Side-chain swaps in an antibody against a helix-turn-helix protein

The target is a helix-turn-helix protein from Cytophagales: MPFRLWLVFLQGISLLELMEDKEIITAYGKLLKEYRERLNLSQEALADLIDSHPTHISRLENGHKQPTLVTIFKLAAALDLKPEGYIKAISESLRKE

The starting design is an antibody Fv: VH: QVQLLESGGGLVQPGGSLRLSCAASGFLSYLNALSWVRQAPGKGLEWVSGIGPSPNDIYYADSVKGRFTISRDNSKNTLYLQMNSLRAEDTAVYYCARAHSVTNPKSGLSYWGQGTLVTVSS VL: QSVLTQPPSASGTPGQRVTISCSGSSSNIGGNDVSWYQQLPGTAPKLLIYKNDRRPSGVPDRFSGSKSGTSASLAISGLQSEDEADYYCSAWDSSLNAGVFGGGTKLTVL

Co-folded model of the target and the binder:
Amino acid sequence: MPFRLWLVFLQGISLLELMEDKEIITAYGKLLKEYRERLNLSQEALADLIDSHPTHISRLENGHKQPTLVTIFKLAAALDLKPEGYIKAISESLRKE
Amino acid sequence: QVQLLESGGGLVQPGGSLRLSCAASGFLSYLNALSWVRQAPGKGLEWVSGIGPSPNDIYYADSVKGRFTISRDNSKNTLYLQMNSLRAEDTAVYYCARAHSVTNPKSGLSYWGQGTLVTVSS
Amino acid sequence: QSVLTQPPSASGTPGQRVTISCSGSSSNIGGNDVSWYQQLPGTAPKLLIYKNDRRPSGVPDRFSGSKSGTSASLAISGLQSEDEADYYCSAWDSSLNAGVFGGGTKLTVL
């Protein structure tokens, strides 16, 4: 495989991976916002439940920051959800488009 | 939802032992910070002990250190308070409560049980 | 003897504004967040205020909290007969490595 084609292939794979990651991160943030709003919580109120800042919640909801695994567990606890139930909901959301 | 139900209170002689339980429902107790708060008859609230999700987050009031042990059983979603070397001044209603900041045992307490009475008397 | 000091009683008439003080030290209120609880007769306490001045969902906005230095205050505006209760302040104490409560204030609505 010529070196130039390999570079384009690597760039193409990288772009595709970034697009898929962004879709998952966006789905997480959308569901976080929906769950928060169902509980009538402001971003400040939810941040308080996990000792965080409303800016952090905003960045997660808008897809600007990928949550850590620890953040996923804390937010599931704050929403009175099982952590595995939250992951299942994200997967289901991505399938429904 | 969120519910906390204390049990195990009763009458016990000074020097005796008693184990309180707090059954949690509507949330996973091992993901949350939980506390025991007591109230002697006709008196104010006294914080007793707290536990968080981290193994280093176990705290006791000086009045109970060395005599009381807070613990939980994750498989039963239940918080415990083992009370040894009981004294007359331990007579109180004991409340189980959940922290508002879900992982921080130092935060305010947003959910409370109805309490269980412990009477220490000869 | 309570670590945090509250007046033992307070009173007001319906519609009035009442404040309840809570005095502590640098190791508790001075460095840590204040919470306030309402306790109706024969019931468990209910969280009214957390993080000095924030209300949990379902607490009316006529309840407000503030903190200055090593002191905190709970204000109740538009006093109603159902506000007759005991009120407690609380904070973490970093020297004791424990939670602490005030002695409580019995609020009477005249």
């Amino acid at each position: 495989m010529p070196f130039r084609l390999w570079l384009v292939f690597l760039q193409g794979i990288s772009l595709l991976e970034l697009m898929e990651d962004k879709e998952i991160i966006t789905a997480y943030g959308k569901l976080l916002k929906e769950y928060r709003e169902r509980l009538n919580l402001s971003q400040e109120a939810l941040a308080d439940l996990i000792d965080s800042h409303p800016t952090h919640i905003s960045r997660l909801e808008n897809g600007h920051k990928q949550p850590t695994l620890v953040t996923i567990f804390k937010l599931a606890a704050a929403l009175d959800l099982k952590p595995e139930g939250y992951i299942k909901a994200i997967s289901e959301s991505l399938r429904k488009e | 939802q969120v519910q906390l139900l204390e049990s195990g209170g009763g009458l016990v002689q000074p020097g005796g032992s008693l184990r309180l339980s707090c059954a949690a429902s509507g949330f996973l107790s091992y993901l949350n910070a939980l506390s025991w708060v007591r109230q002697a008859p006709g008196k104010g609230l006294e914080w007793v002990s707290g536990i968080g999700p981290s193994p280093n987050d176990i705290y006791y009031a000086d009045s109970v250190k060395g005599r009381f042990t807070i613990s939980r059983d994750n498989s039963k979603n239940t918080l415990y308070l083992q009370m040894n070397s009981l004294r007359a001044e331990d007579t109180a209603v004991y409340y189980c409560a959940r922290a508002h900041s879900v992982t921080n045992p130092k935060s305010g307490l947003s959910y409370w049980g109805q309490g269980t009475l412990v009477t220490v008397s000869s | 003897q309570s670590v945090l000091t509250q007046p033992p009683s307070a009173s007001g008439t319906p519609g009035q504004r009442v404040t309840i003080s809570c005095s502590g030290s640098s190791s508790n209120i001075g460095g840590n967040d204040v919470s306030w609880y309402q306790q109706l007769p024969g019931t468990a306490p209910k969280l009214l205020i957390y993080k000095n001045d924030r209300r949990p969902s379902g607490v009316p906005d006529r309840f407000s909290g503030s903190k200055s230095g090593t002191s905190a205050s709970l204000a109740i505006s538009g006093l109603q007969s159902e506000d007759e209760a005991d009120y407690y302040c609380s904070a973490w104490d970093s020297s004791l490595n424990a939670g602490v409560f005030g002695g409580g204030t019995k609020l009477t609505v005249l």

All structures and binding effects described here were predicted by a model, and none was measured in an experiment.

The first step was H:L28P, in CDR-H1 (H: and L: mark the antibody's heavy and light chains, each numbered sequentially; target residues have no prefix). It scored about level with the start. Leucine had rested against K82, whereas the shorter, rigid proline only grazed L81 and K82. The leucine's contact was apparently not essential, and the starting design remained the running best.

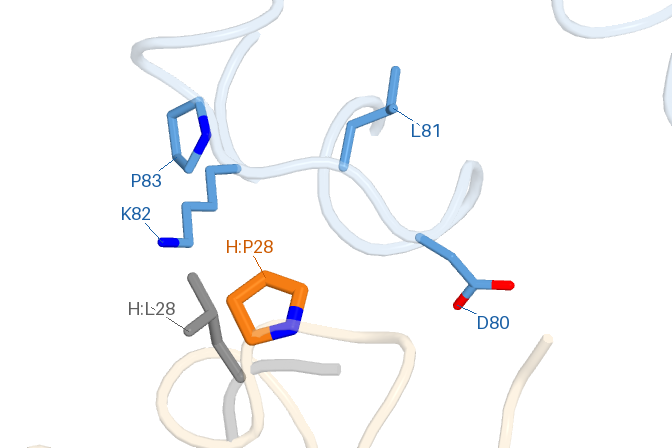
H:L28P beside target residues D80, L81, K82 and P83, with the old side chain in gray, the new one in orange and the target in blue. These views use one predicted model apiece and draw its polar contacts as dashes; the text counts only contacts that most of the models share.

Step 2 combined H:L28P with H:P105I in CDR-H3 and L:S57L in CDR-L2, and the modelled interface improved. This time the proline settled against both L81 and K82. L:L57 reached N40, where serine had made no lasting contact, while neither residue at H:105 engaged the target. Elsewhere H:V2 met D80, H:L31 met F73, and H:N104 drew closer to D51. A broader footprint plausibly explains the gain, though no single swap can take the credit. All three were carried forward.

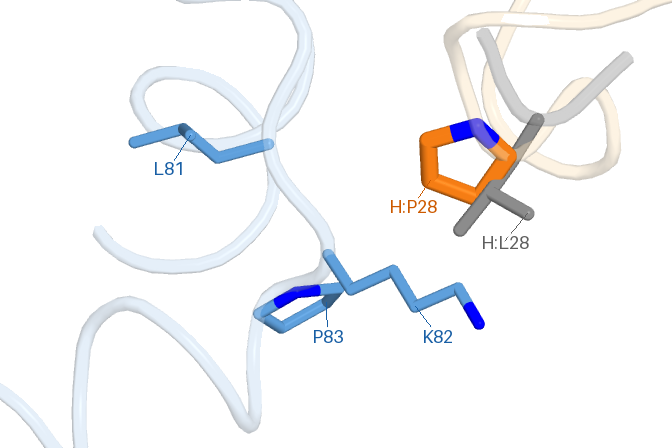
H:L28P with target residues L81, K82 and P83.

With H:N104R and H:Y111I in CDR-H3, plus L:L57F, step 3 scored below the running best. Arginine replaced the asparagine's hydrogen bond to D51 with a salt bridge, and L:K51 also paired with D51. Phenylalanine kept the contact with N40. However, isoleucine gave up the tyrosine's faint touch on D80, and L:R54 no longer lay against E44. The contacts do not single out a cause, but extra salt bridges evidently did not guarantee a gain.

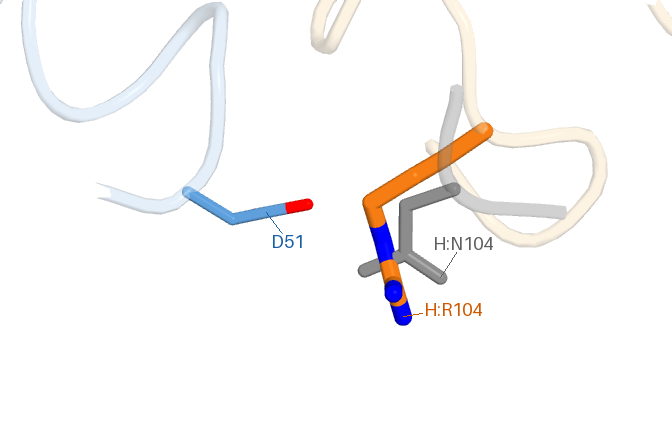
H:N104R with target residue D51.

Step 4 tested H:N104D alone, and the design was predicted to bind far more weakly. The model could no longer place the antibody reliably. Asparagine had hydrogen-bonded to D51; aspartate has nearly the same shape, but it lacks the amide hydrogens and carries a negative charge. Repulsion between the two carboxylates is the likely explanation.

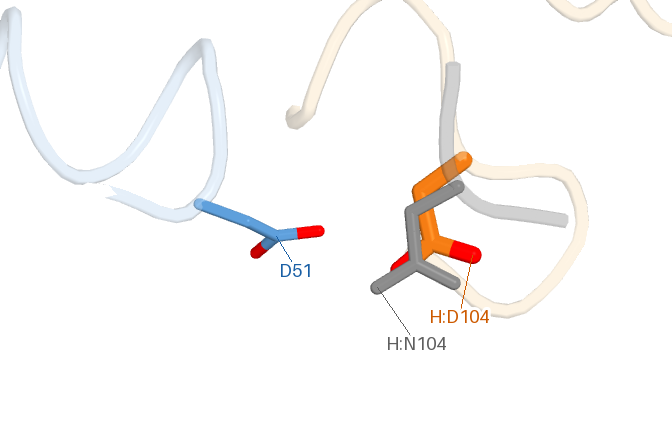
H:N104D with target residue D51.

H:T103F, in CDR-H3, made step 5 and left the modelled interface about as good as before. Both threonine and the much larger phenylalanine lay against K74, whose long carbon stem offers a nonpolar surface. Meanwhile H:V2 lost D80, H:L31 lost F73 and L:L57 lost N40. There seemed to be room for a ring here but no net reward, and the swap was not kept.

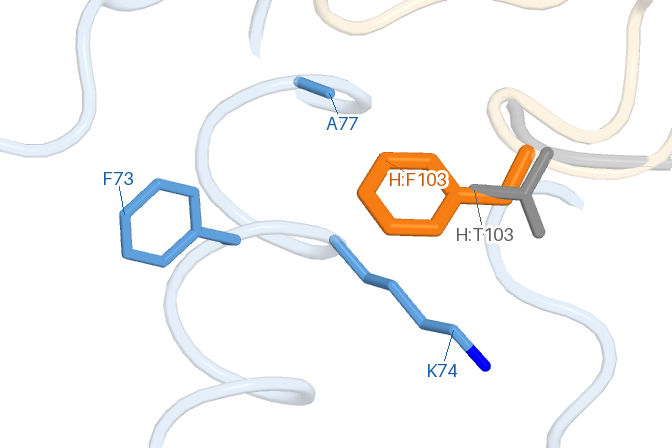
H:T103F with target residues F73, K74 and A77.

In step 6, the neighboring swap H:V102S scored far below the running best. Valine had nestled against A77 and A78 while its backbone hydrogen-bonded to the backbone of L49. With serine, no dependable binding arrangement emerged. Serine could in principle make the same backbone bond, so the loss points to the side chain. A small hydroxyl group probably cannot replace valine's two methyl groups on this nonpolar patch.

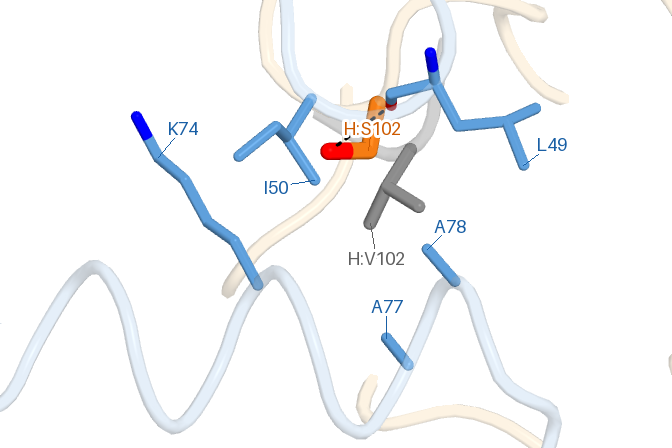
H:V102S with target residues L49, I50, K74, A77 and A78.

Step 7 brought together H:H100L and H:N104T in CDR-H3 and L:P56Q in CDR-L2, with no clear change in predicted binding. Leucine took over the histidine's contact with L49. Threonine only brushed D51, giving up the asparagine's hydrogen bond, and L:56 stayed clear of the target. H:V102 gained I50 and K74, and H:T103 gained I50, but H:L31 lost F73. Gains and losses may have cancelled, and the step 2 design remained the running best.

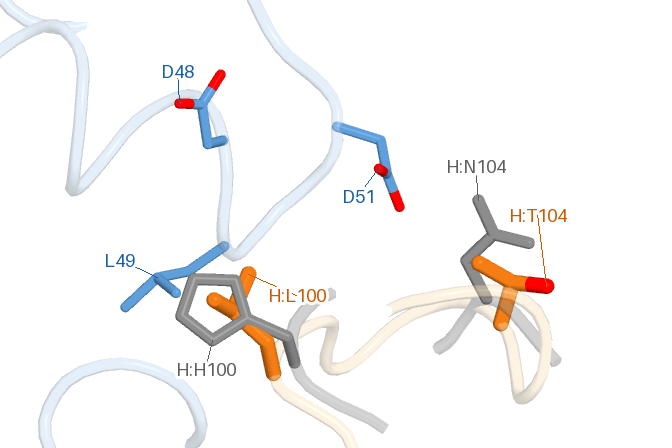
H:H100L and H:N104T with target residues D48, L49 and D51.

When step 8 introduced H:Y30V in CDR-H1, H:S101K in CDR-H3 and L:R54Q in CDR-L2, the modelled interface deteriorated sharply. The antibody's position became uncertain, leaving only the old contacts to reason from. Tyrosine had skimmed F73 and P83, serine had hydrogen-bonded to D51, and arginine had formed salt bridges with E44 and D48. Neutral glutamine cannot keep those charge pairs, and lysine may be too long for the serine's place, but their effects cannot be separated.

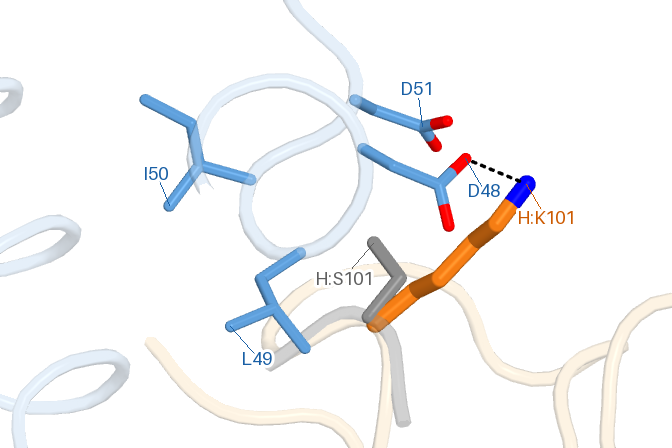
H:S101K with target residues D48, L49, I50 and D51.

Step 9 combined H:N32R in CDR-H1 with H:A99P and H:N104T in CDR-H3, and the design was predicted to bind more tightly. Asparagine at H:32 had hardly reached A77. The longer, positive arginine hydrogen-bonded to the backbone of A77 and formed a salt bridge with D80. Proline, like the alanine before it, made no steady contact, though it may have stiffened the loop. Threonine again only brushed D51, and H:V102 added side-chain contacts with L49, I50 and K74, while H:L31 lost F73. The arginine offers the most visible explanation, but it was not tested alone. This trio was carried into the new running best.

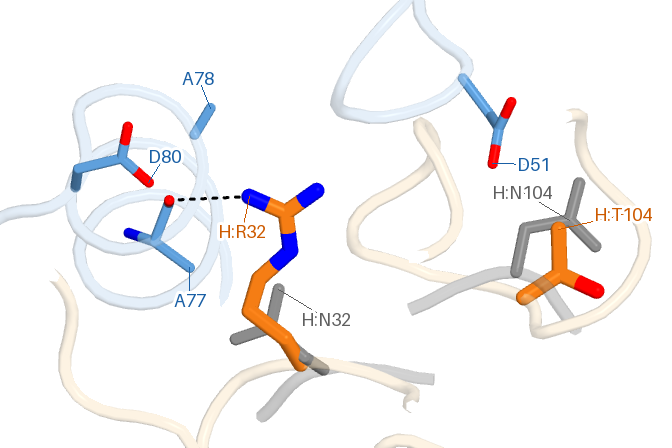
H:N32R and H:N104T with target residues D51, A77, A78 and D80.

Step 10, H:T103M, scored roughly the same as the running best. By now the threonine lay against I50 and K74 and hydrogen-bonded to D51. Methionine touched all three but could not supply that bond. The bond from H:S101 to D51 also disappeared, as did the contact of H:V102 with K74 and the salt bridge from L:R54 to E44. As in step 5, a larger nonpolar residue was tolerated without benefit, so threonine stayed.

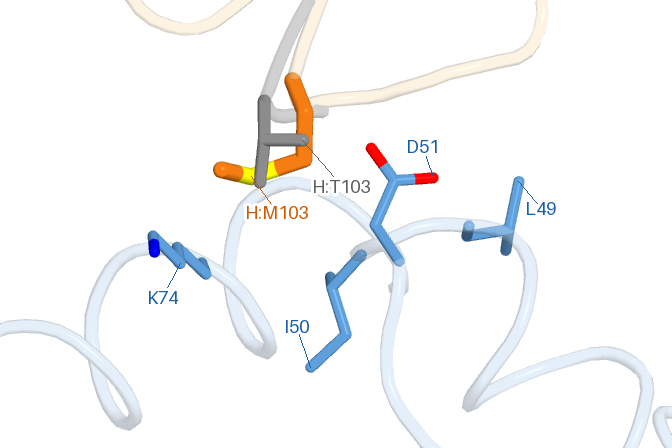
H:T103M with target residues L49, I50, D51 and K74.

The swaps in step 11 were H:Y30V and H:L31I in CDR-H1 and L:K51P in CDR-L2. Predicted binding weakened greatly, and no trustworthy complex was obtained. Tyrosine had been at the fringe of P83 and E84, leucine had covered A77 and P83, and lysine had paired with D48. Proline removes that charge and restricts the backbone, while isoleucine branches closer to the backbone than leucine and may fit differently. Any of the three swaps could have contributed.

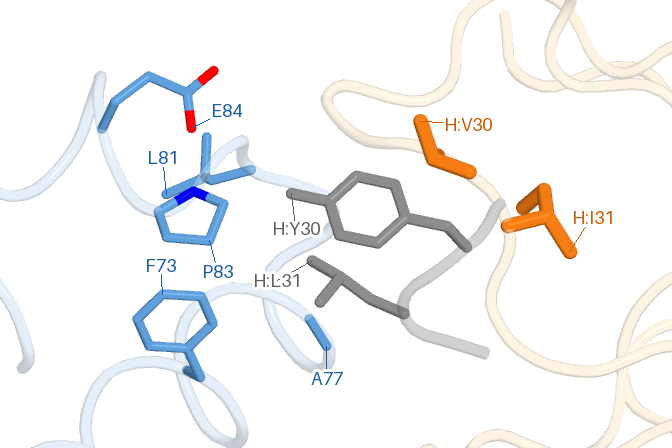
H:L31I and H:Y30V laid onto the earlier design's pose, with target residues F73, A77, L81, P83 and E84.

Step 12 made the single swap H:S101H, and the modelled interface deteriorated. Serine had offered just a hydrogen bond to D51. Histidine touched L49, I50 and D51 and bonded to the backbone of D51, yet H:V102 lost K74, H:T103 lost I50 and H:V2 lost D80. The ring seems to have made its own contacts at its neighbors' expense, which suggests that a small side chain suits this spot.

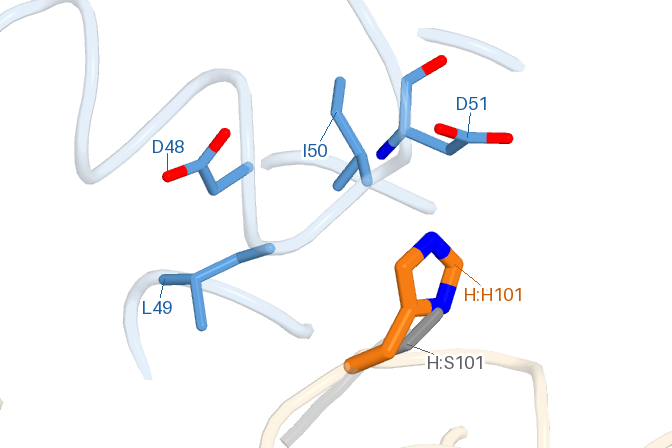
H:S101H with target residues D48, L49, I50 and D51.

H:F27I in CDR-H1, together with H:T103N and H:T104D, put step 13 far below the running best. The model found no convincing placement. Phenylalanine had rested on D80, and H:T103 had combined nonpolar contacts at I50 and K74 with a bond to D51. Position H:104, formerly in light contact with D51, again carried a negative charge. That echoes step 4 and makes aspartate a strong suspect, without clearing the other swaps.

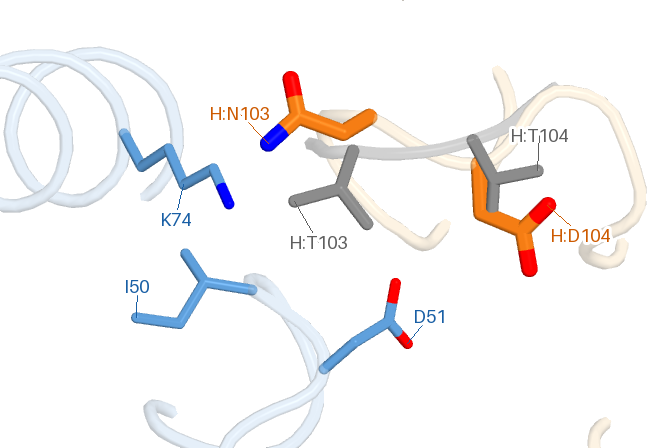
H:T103N and H:T104D with target residues I50, D51 and K74.

For step 14, H:G26L in CDR-H1 accompanied H:R32T and H:S101N, and the design was predicted to bind much more weakly. Its binding geometry was left unresolved. Glycine had sat at the edge of D80, where leucine adds bulk. Threonine is uncharged and probably too short to reproduce the arginine's links to A77 and D80, and asparagine enlarged the serine that had bonded to D51. Each is a plausible cost, but none was isolated.

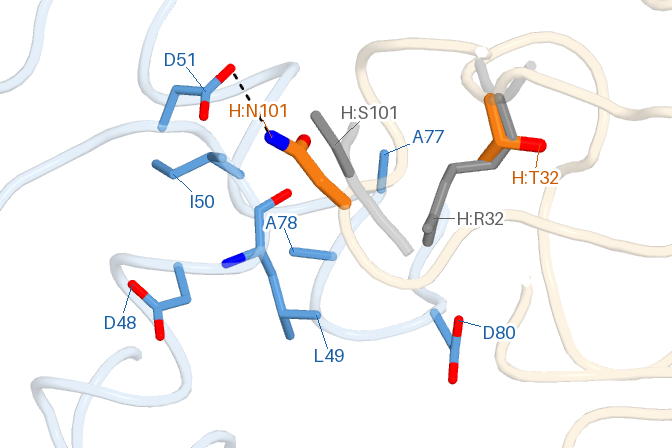
H:S101N and H:R32T with target residues D48, L49, I50, D51, A77, A78 and D80.

Step 15 joined H:Y30V, H:R32A and H:H100K, and the modelled interface deteriorated severely, again without a reliable placement. Alanine cannot make the arginine's hydrogen bond or salt bridge, and lysine brought a charge to the position facing nonpolar L49. H:Y30 had only skimmed P83 and E84. All three designs containing H:Y30V fared very poorly, but each had other disruptive swaps, so the tyrosine's importance remained uncertain.

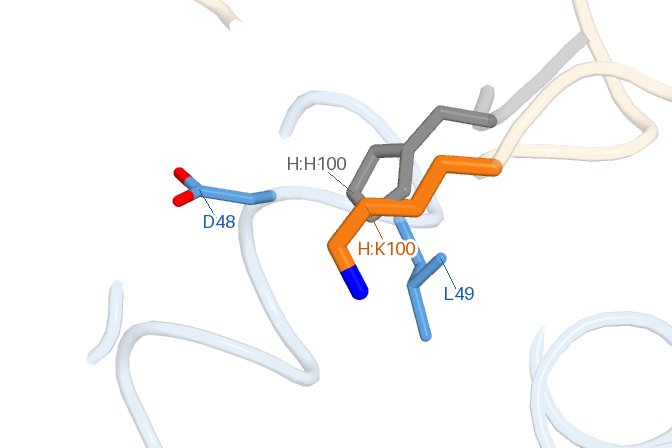
H:H100K laid onto the earlier design's pose, with target residues D48 and L49.

In step 16, H:H100L on its own scored above the running best and was kept. Histidine and leucine both lay against L49, and the only other difference was that H:V102 no longer packed against that residue. The contacts alone do not explain the gain, but leucine is plausibly a better partner for another leucine than a polar ring is. The same swap had brought no net gain in step 7, where the background and accompanying swaps differed.

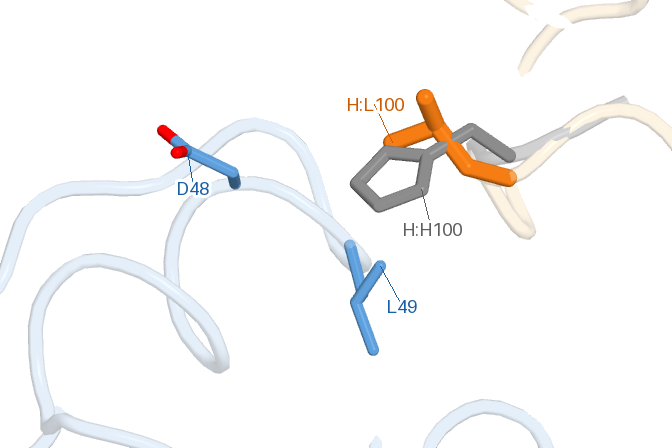
H:H100L with target residues D48 and L49.

Step 17 made the framework swap L:Y50R, and the design was predicted to bind far more weakly. Tyrosine had both lain against D48 and hydrogen-bonded to it. Arginine formed a salt bridge instead, while L:R54 stopped packing against E44 and L:L57 lost N40. With L:K51 and L:R54 already serving D48, another positive charge may have added little, and the ring's close fit was lost.

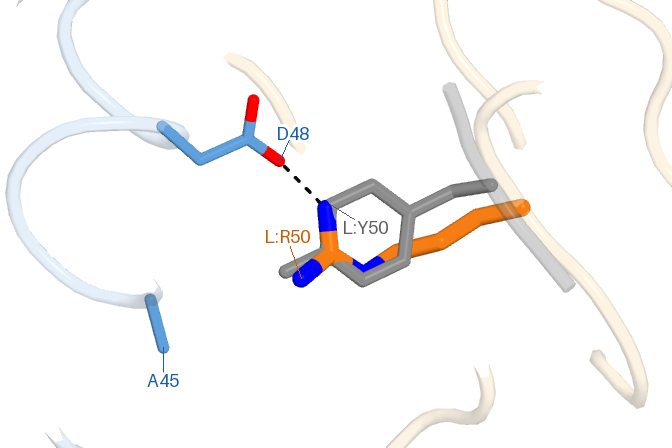
L:Y50R with target residues A45 and D48.

The overall best was the step 16 design, which scored far above the start and had a confidently predicted interface. It carried H:L28P, H:N32R, H:A99P, H:H100L, H:N104T, H:P105I and L:S57L.

Its sequence was: VH: QVQLLESGGGLVQPGGSLRLSCAASGFPSYLRALSWVRQAPGKGLEWVSGIGPSPNDIYYADSVKGRFTISRDNSKNTLYLQMNSLRAEDTAVYYCARPLSVTTIKSGLSYWGQGTLVTVSS VL: QSVLTQPPSASGTPGQRVTISCSGSSSNIGGNDVSWYQQLPGTAPKLLIYKNDRRPLGVPDRFSGSKSGTSASLAISGLQSEDEADYYCSAWDSSLNAGVFGGGTKLTVL

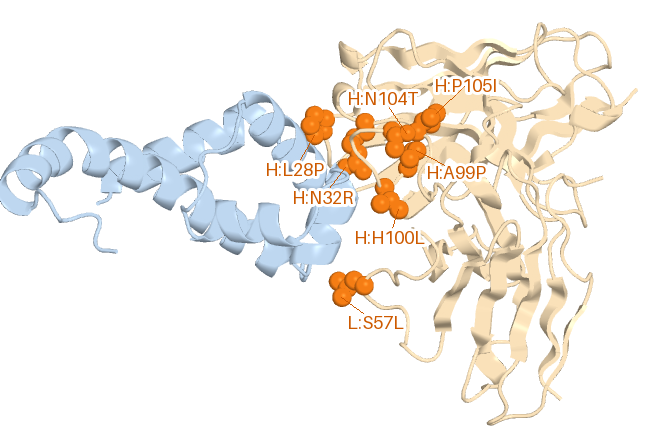
The whole final complex, with the target in pale blue, the binder in pale orange and the side chains that differ from the start as orange spheres.

Against this target, the predictions favor a nonpolar center flanked by partners for acidic residues. At the center, H:V102 covers I50, K74, A77 and A78 and bonds to the backbone of L49, and leucine suits H:100 beside L49. H:103 accepts threonine or larger nonpolar residues. Near D51, the preference is for a small hydrogen-bonding residue at H:101 and a neutral one at H:104.

On one flank, D80 pairs with H:R32 and H:R98 and touches H:V2 and H:F27, while H:P28 and H:L31 cover L81, K82, A77 and P83. On the other, L:Y50 holds D48, L:K51 and L:R54 supply positive charge for D48 and E44, and L:L57 reaches N40. Support for most of these flanking residues comes from contacts and combined swaps. The clearest predicted warnings come from single swaps: avoid aspartate at H:104, serine in place of H:V102, a bulky ring at H:101, and trading the tyrosine at L:50 for another salt bridge.